# Side-chain swaps in a nanobody designed against a YcfA family protein

Target, a YcfA family protein from Bacteroidales: MYNRSNITTFAVLKLNKRSMKVVKVSKIIHDLEKAGWRMDRMRGSHREYVHPTKKGTVTVNGKKSDDVCGFLLKSIERQSGMKF

Starting nanobody, numbered sequentially along the chain: EVQLLESGGGLVQPGGSLRLSCAASGRTDSILAMGWFRQAPGKGREFVATILTYNDKAYYGDSVKGRFTISRDNSKNTAYLQMNSLRAEDTAVYYCAAMDLSGGNLRRPEEYAYWGQGTQVTVSS

Structure prediction before any mutation:
Amino acid sequence: MYNRSNITTFAVLKLNKRSMKVVKVSKIIHDLEKAGWRMDRMRGSHREYVHPTKKGTVTVNGKKSDDVCGFLLKSIERQSGMKF
Amino acid sequence: EVQLLESGGGLVQPGGSLRLSCAASGRTDSILAMGWFRQAPGKGREFVATILTYNDKAYYGDSVKGRFTISRDNSKNTAYLQMNSLRAEDTAVYYCAAMDLSGGNLRRPEEYAYWGQGTQVTVSS
Repeated sequence: MYNRSNITTFAVLKLNKRSMKVVKVSKIIHDLEKAGWRMDRMRGSHREYVHPTKKGTVTVNGKKSDDVCGFLLKSIERQSGMKF
Repeated sequence: EVQLLESGGGLVQPGGSLRLSCAASGRTDSILAMGWFRQAPGKGREFVATILTYNDKAYYGDSVKGRFTISRDNSKNTAYLQMNSLRAEDTAVYYCAAMDLSGGNLRRPEEYAYWGQGTQVTVSS
């Protein structure tokens, strides 16, 4: 029988590990551009995207060949309103 | 809270093979990925390979793809790097690294929370 504390800890560990998605930066860039985002600024591997009808920017850090997951991927999803 | 212990480095001739091991201890259930980076004198740490602990999917740097194989023994919390067809440019200190459950960019050394001491690999005739 799980108490509330054990259930919370188990659910957090299960969600973080089993739901972890890894996405290639080149796919993120492709999907952003397909959705109308355009690169406004680039400095090294740091790319900032803007959209003609949406406020804010999307920051994508990493080479096109890089693989991202976790908080980094979630940040891009939040900024863009997209899922990858 | 996670410790990494590397072994298997040494001197080898061009075209030879070497196998590195990295044993993890401590809070190993908090590790998302175990991998290897290497550093030649005067250079930054270059991504070599990493393996995800939950599905064993492996990722390789372009310079080692097809020659190196990363694998894992979950029962021993140990990652292995089989290095074949070694070249002089593979000479470096090889570091084992582990990424915690927060994730990040699998190919960037600053995204890895835990590091081993390094083991020297020298490829020379």

All structures and effects described here came from a structure prediction model, and real binding may differ.

Variant 1. With aspartate in place of the nanobody's Ile31 (CDR1), and threonine in place of Leu101 and methionine in place of Gly104 (both CDR3), predicted affinity fell sharply from that of the starting design, the initial reference. The variant could not be placed reliably. On the target, Ile31 had grazed Lys17, Leu101 had rested against Leu13 and Lys17, and Gly104 had formed a backbone hydrogen bond with Cys69. Such a close backbone approach may leave little room for methionine, although no swap was tested alone.

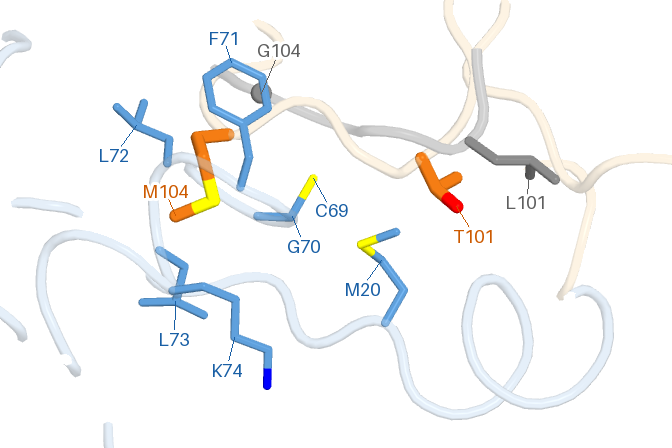
Met104 and Thr101 overlaid on the reference pose near target Met20 and Cys69 to Lys74, with old side chains gray, new ones orange and target residues blue. In every panel, a dashed line is a polar contact in that particular model; the text follows the consensus of the predictions, so the two can differ.

Variant 2. Leucine in place of Thr53 and tryptophan in place of Tyr59, both in CDR2, were disfavored by the calculation. Leucine could not reproduce threonine's hydrogen bond to target Lys17, while the larger ring at 59 still covered target Val22 and Asp67. The pose shifted: Leu106 and Arg108 gained contacts with target Cys69 and Asp66, but Leu101 left target Lys17 and Ser102 lost its backbone bond to target Phe71.

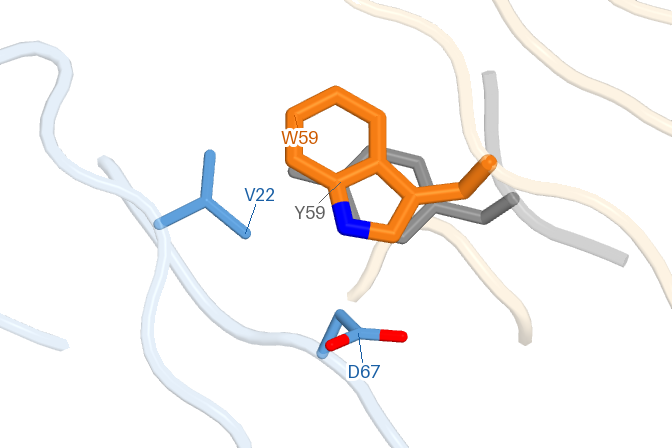
Tryptophan in place of Tyr59, with target Val22 and Asp67.

Variant 3. Threonine in place of Ile31 and phenylalanine in place of Tyr54 (CDR2) lowered predicted affinity. No dependable pose emerged. Tyr54 had lain against target Lys17 and hydrogen-bonded to the backbone of target Met20. Phenylalanine kept the ring but lacked the hydroxyl, possibly leaving a bulky group with no polar partner; the share due to Thr31 was unknown.

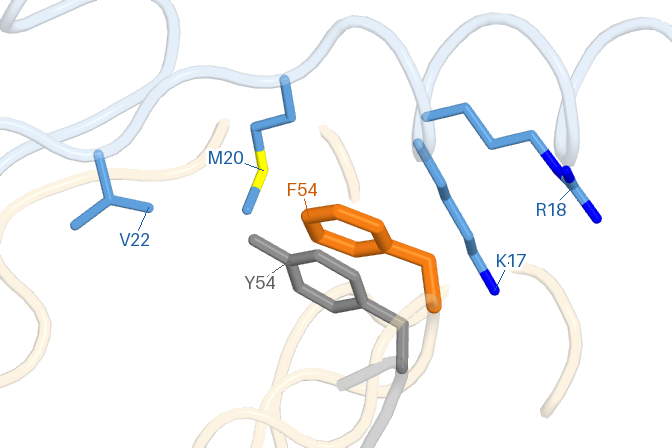
Phenylalanine in place of Tyr54, with target Lys17, Arg18, Met20 and Val22.

Variant 4. Asparagine in place of Tyr54 and tyrosine in place of Leu101 left predicted affinity about level, and the reference stood. Asn54 bonded to the backbone of target Lys17 instead of Met20. Tyr101 kept leucine's contacts and added a hydrogen bond to the backbone of target Leu13. Leu52, Leu106 and Arg107 gained packing against target Met20, Cys69 and Asp67, respectively, but Ser102 lost its bond to target Phe71, so gains and losses may have cancelled.

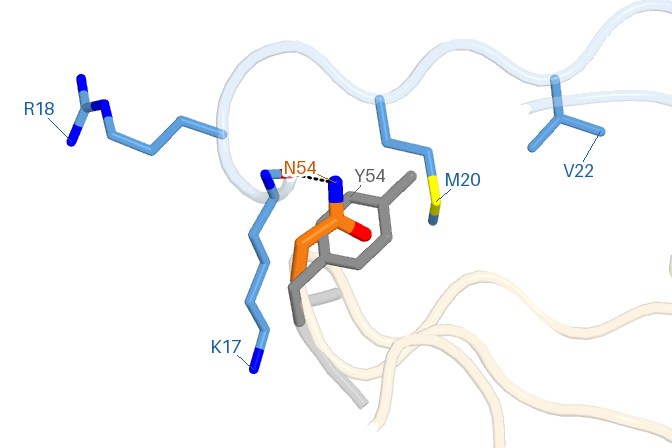
Asparagine in place of Tyr54, with target Lys17, Arg18, Met20 and Val22.

Variant 5. With threonine in place of Tyr54 and glutamine in place of Ser102 (CDR3), predicted affinity rose, and this variant became the reference. Thr54 still leaned on target Lys17 but made no bond to Met20, showing that this bond was dispensable in the model. Gln102 preserved the backbone bond to target Phe71. With no contact gained, the interface offered no clear explanation for the rise.

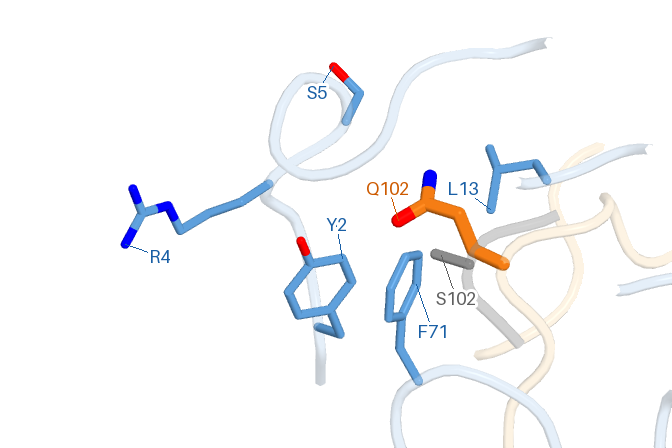
Glutamine in place of Ser102, with target Arg4, Leu13 and Phe71.

Variant 6. The modelled interface deteriorated greatly with tyrosine in place of Ser30 (CDR1), phenylalanine in place of Tyr59 and leucine in place of Asn105 (CDR3). Tyr30 only brushed target Thr9, and Phe59 kept tyrosine's contacts. Leu105 stayed against target Val68 and reached Asn61, Gly62 and Leu72, but gave up asparagine's hydrogen bond and packing with Asp66. Arg107 also lost its hold on the target's Ser65 backbone and Asp66. Disruption of this polar network plausibly outweighed the gains, which included an Arg108 salt bridge to target Asp66 and Leu106 packing against target Cys69.

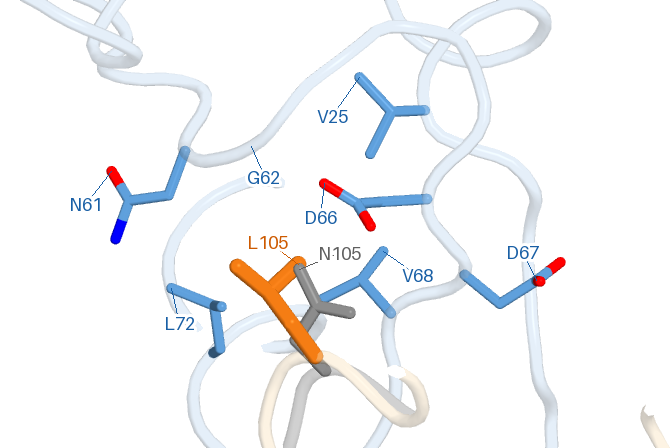
Leucine in place of Asn105, with target Asn61, Gly62, Asp66, Val68 and Leu72.

Variant 7. A variant with leucine in place of Met99 (CDR3) and aspartate in place of Leu101 was predicted to bind worse. Position 99 remained in marginal contact with target Cys69. Leu101 had nestled against target Leu13, Lys14 and Lys17, whereas the short, charged aspartate merely skimmed Leu13 and Met20 and formed no salt bridge with either lysine. Lost nonpolar contact may have contributed, but the swaps were not separated.

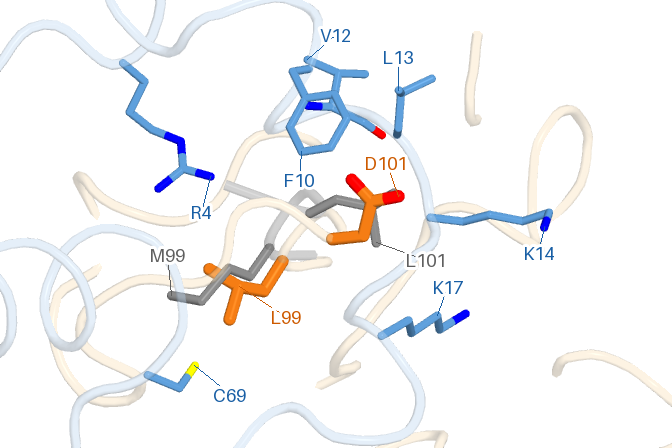
Asp101 and Leu99, with target Leu13, Lys14, Lys17 and Cys69.

Variant 8. Isoleucine in place of Thr53 and valine in place of Gly103 (CDR3) produced a large decrease in predicted affinity. The model found no trustworthy arrangement. In the reference, Thr53 had only lightly touched target Lys17, and Gly103 target Cys69 and Gly70. Glycine permits backbone angles that branched valine resists, so an altered loop shape was one possible cause.

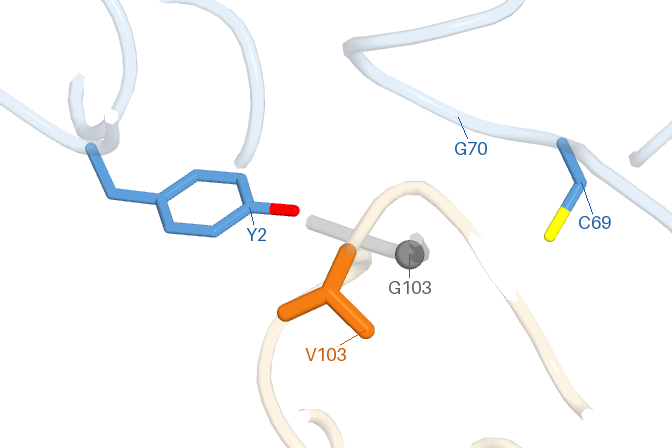
Valine in place of Gly103, with target Tyr2, Cys69 and Gly70.

Variant 9. Tyrosine in place of Arg27 (CDR1) and lysine in place of Leu106 (CDR3) were strongly disfavored by the calculation. The pose became uncertain. Arg27 had been peripheral, just reaching target Phe10, but Leu106 had sat against target Val22 and Asp67 and paired with the Asp67 backbone. A charged group in this partly nonpolar site seemed the likelier problem, despite the nearby aspartate.

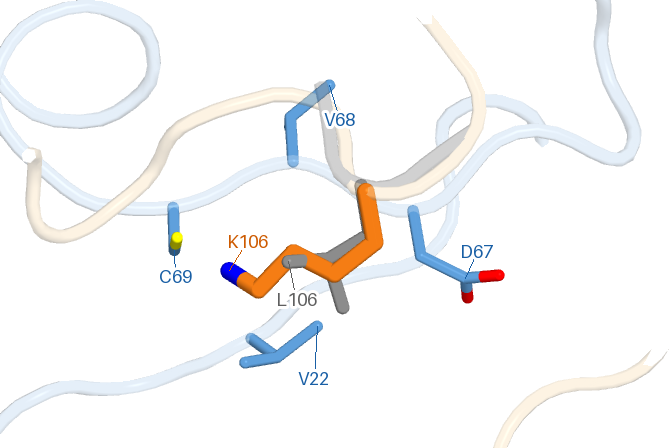
Lysine in place of Leu106, overlaid on the reference pose with target Val22, Asp67, Val68 and Cys69.

Variant 10. With threonine in place of Ile31 and serine in place of Tyr59, predicted affinity dropped steeply. Thr31 retained the hydrogen bond that the backbone at this position made to target Lys17, and Leu32 gained contact with target Cys69. Serine, however, was too short to replace the ring: it lost target Val22 and scarcely reached Asp67. Uncovering this patch probably accounted for much of the fall.

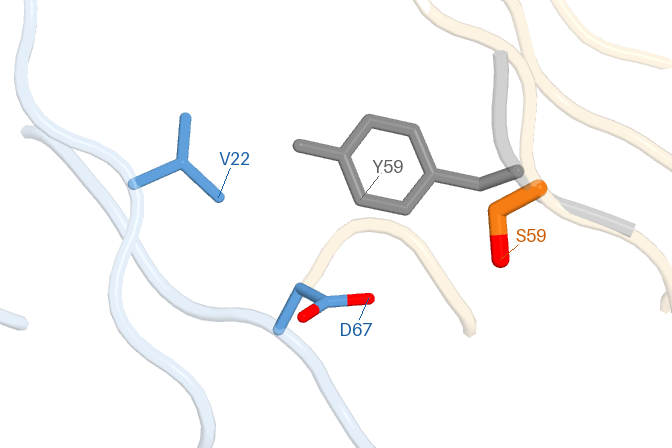
Serine in place of Tyr59, with target Val22 and Asp67.

Variant 11. Predicted affinity decreased with asparagine in place of Lys57 (CDR2) and asparagine in place of Gln102. Position 57 had no lasting contact before or after, while position 102 lost its backbone bond to target Phe71. Since the smaller serine had supported that bond, a shift in the loop backbone seemed more likely than a lack of reach.

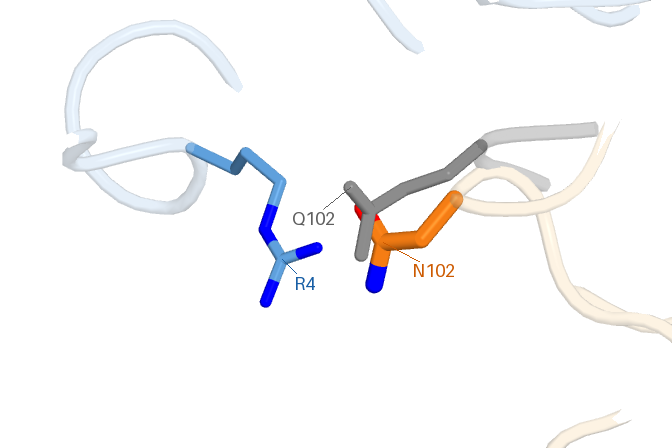
Asparagine in place of Gln102 near target Arg4, with the reference nanobody overlaid on the variant's pose.

Variant 12. Isoleucine in place of Thr53 and methionine in place of Tyr59 gave a design predicted to bind far worse. Its position on the target was unresolved. Flexible methionine may have been a poor substitute for the flat ring over target Val22 and Asp67. However, Ile53 had also accompanied the loss of the pose in variant 8, so either swap could have been responsible.

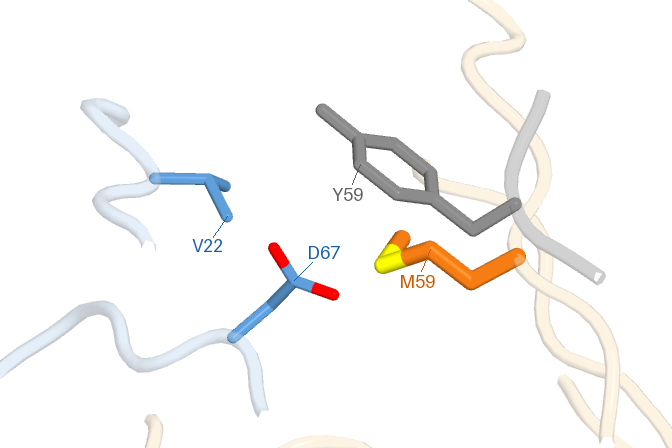
Methionine in place of Tyr59, with target Val22 and Asp67.

Variant 13. With tyrosine in place of Leu32 (CDR1), arginine in place of Tyr59 and asparagine in place of Gly103, the modelled interface deteriorated severely. No reliable complex was obtained. The swaps added bulk where Leu32 had met target Met20, charge beside target Val22, and a side chain where Gly103 had passed target Cys69 and Gly70. Any of these could have disturbed the fit.

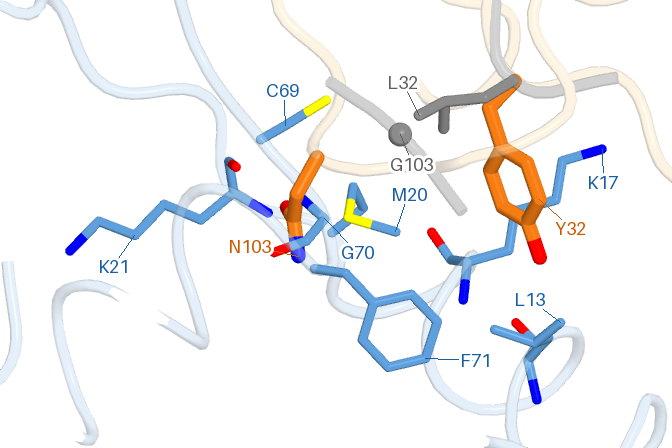
Asn103 and Tyr32 overlaid on the reference pose, with target Met20, Cys69, Gly70 and Phe71.

Variant 14. Glycine in place of Asp56 (CDR2), aspartate in place of Leu101 and tyrosine in place of Glu111 (CDR3) increased predicted affinity, and all were carried into the new reference. Position 56 stayed clear of the target. Asp101 again gave up the packing against target Leu13, Lys14 and Lys17, and only grazed Met20. Where Glu111 had just reached target Leu72, Tyr111 lay against both Phe71 and Leu72, a nonpolar helical surface suited to an aromatic ring. As Asp101 had also appeared in the disfavored variant 7, Tyr111 was the most plausible source of the gain, although Gly56 could have contributed.

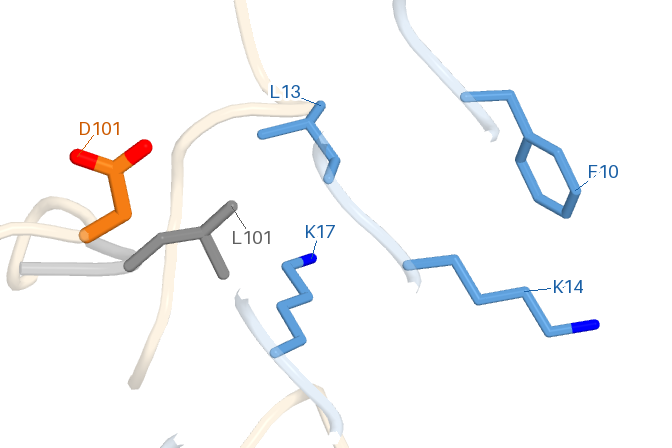
Aspartate in place of Leu101, with target Phe10, Leu13, Lys14 and Lys17.

Variant 15. Valine in place of Asp29 (CDR1), arginine in place of Gly103 and asparagine in place of Gly104 caused a large fall in predicted affinity. The nanobody had no well-defined pose. Asp29 had made only slight contact with target Lys17, whereas the glycines had run alongside target Cys69 to Phe71, with Gly104 bonded to the Cys69 backbone. Side chains here probably crowded the target or reshaped the loop, consistent with variants 1, 8 and 13.

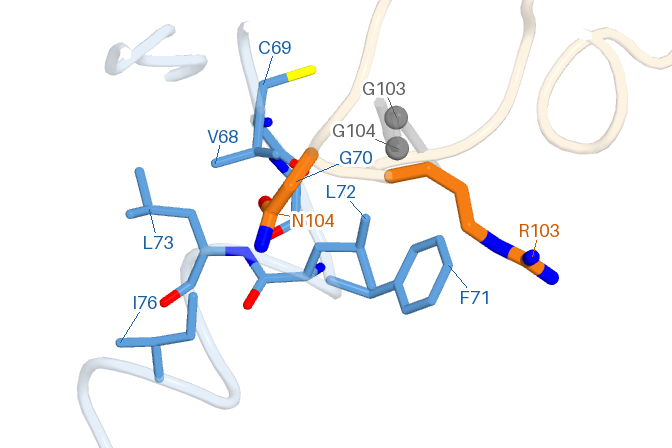
Arg103 and Asn104 overlaid on the reference pose, with target Val68 to Leu73.

Variant 16. Histidine in place of Asp29 and isoleucine in place of Gln102 made little difference to predicted affinity and were not retained. Ile102 kept the backbone bond to target Phe71 and added nonpolar contact with that residue. Meanwhile, His29 and Thr54 both lost touch with target Lys17, which may have offset the gain.

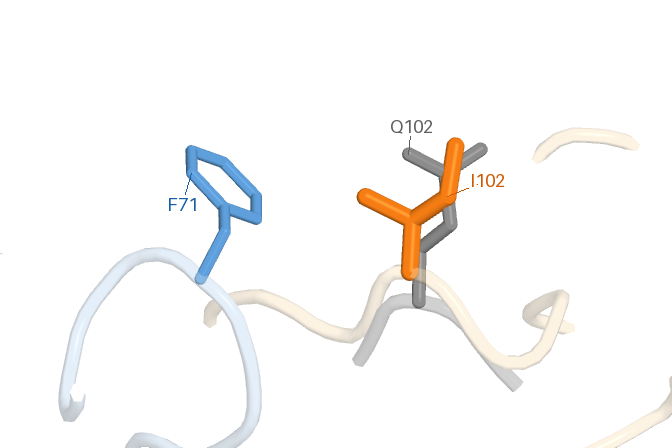
Isoleucine in place of Gln102, with target Phe71.

Variant 17. The modelled interface improved with alanine in place of Leu32 and phenylalanine in place of Asp101, making this variant the reference. Ala32 still touched target Met20, and Phe101 packed against that methionine where aspartate had hardly reached it. Leu52 gained contact with target Val22, and Thr54 moved from target Lys17 to Ser19. Aromatic rings pair well with methionine, and the smaller alanine may have made room for this one, though the swaps were only tested together.

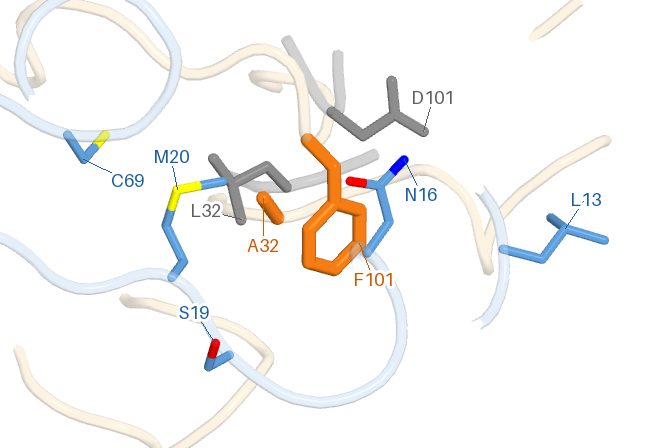
Phe101 and Ala32, with target Leu13, Ser19, Met20 and Cys69.

Variant 18. With isoleucine in place of Tyr59, valine in place of Leu106 and lysine in place of Arg107 (CDR3), predicted affinity fell. Lys107 reproduced arginine's salt bridge to target Asp67, its contacts with Ser65 and Asp66, and its proximity to the like-charged Lys24. Ile59 and Val106 stayed against target Asp67, but both lost Val22; Val106 also lost target Cys69, and Thr54 left target Ser19. The smaller side chains probably left the Val22 patch underfilled.

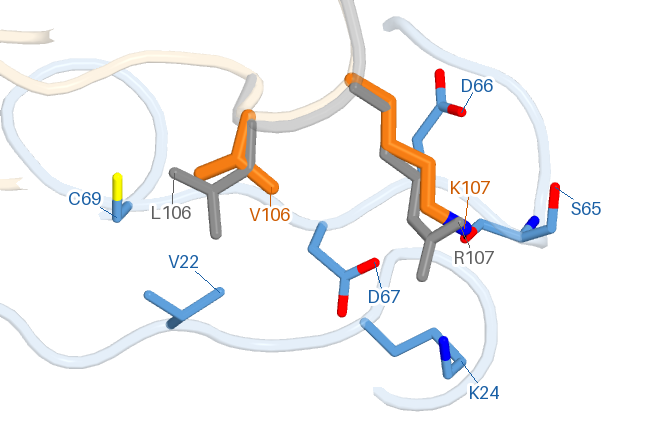
Lys107 and Val106, with target Val22, Lys24, Ser65, Asp66, Asp67 and Cys69.

Variant 17 was the best design overall, with a confidently modelled interface and a predicted affinity far above that of the start. It carried Ala32, Thr54, Gly56, Phe101, Gln102 and Tyr111.

Final nanobody: EVQLLESGGGLVQPGGSLRLSCAASGRTDSIAAMGWFRQAPGKGREFVATILTTNGKAYYGDSVKGRFTISRDNSKNTAYLQMNSLRAEDTAVYYCAAMDFQGGNLRRPEYYAYWGQGTQVTVSS

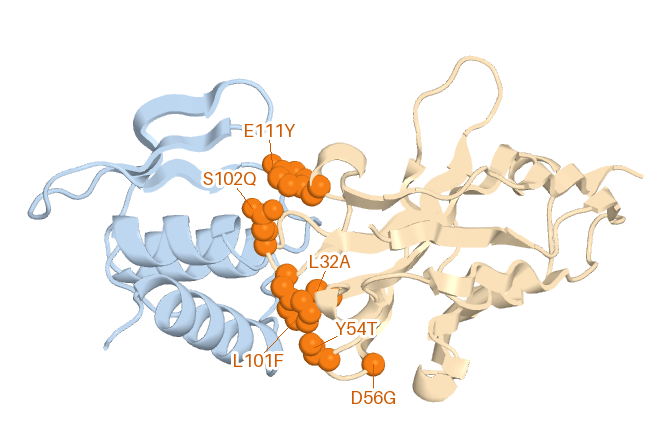
The final complex, with the target pale blue, the nanobody pale orange and side chains that differ from the start as orange spheres.

The predictions favored a binder whose CDR3 followed the target from Ser65 to Phe71, with backbone hydrogen bonds from nanobody positions 102, 104 and 106 to target Phe71, Cys69 and Asp67. Glycines at 103 and 104 appeared to permit this approach, and glutamine, serine or isoleucine at 102 could support its bond. The target's acidic Asp66 and Asp67 were best met by a hydrogen-bonding asparagine at 105 and a positive side chain at 107.

Around this core, the calculation favored covering the target's nonpolar patches: Val22 with Tyr59 and Leu106, assisted by Leu52; Met20 with an aromatic ring at 101 beside a small residue at 32; and Phe71 and Leu72 with tyrosine at 111. A compact threonine sufficed at 54. Disfavored designs included those that added side chains at 103 or 104, put leucine at 105, charged or shortened 106, made 53 larger and nonpolar, or replaced Tyr59. Because every variant combined swaps, these single-position preferences remained inferences.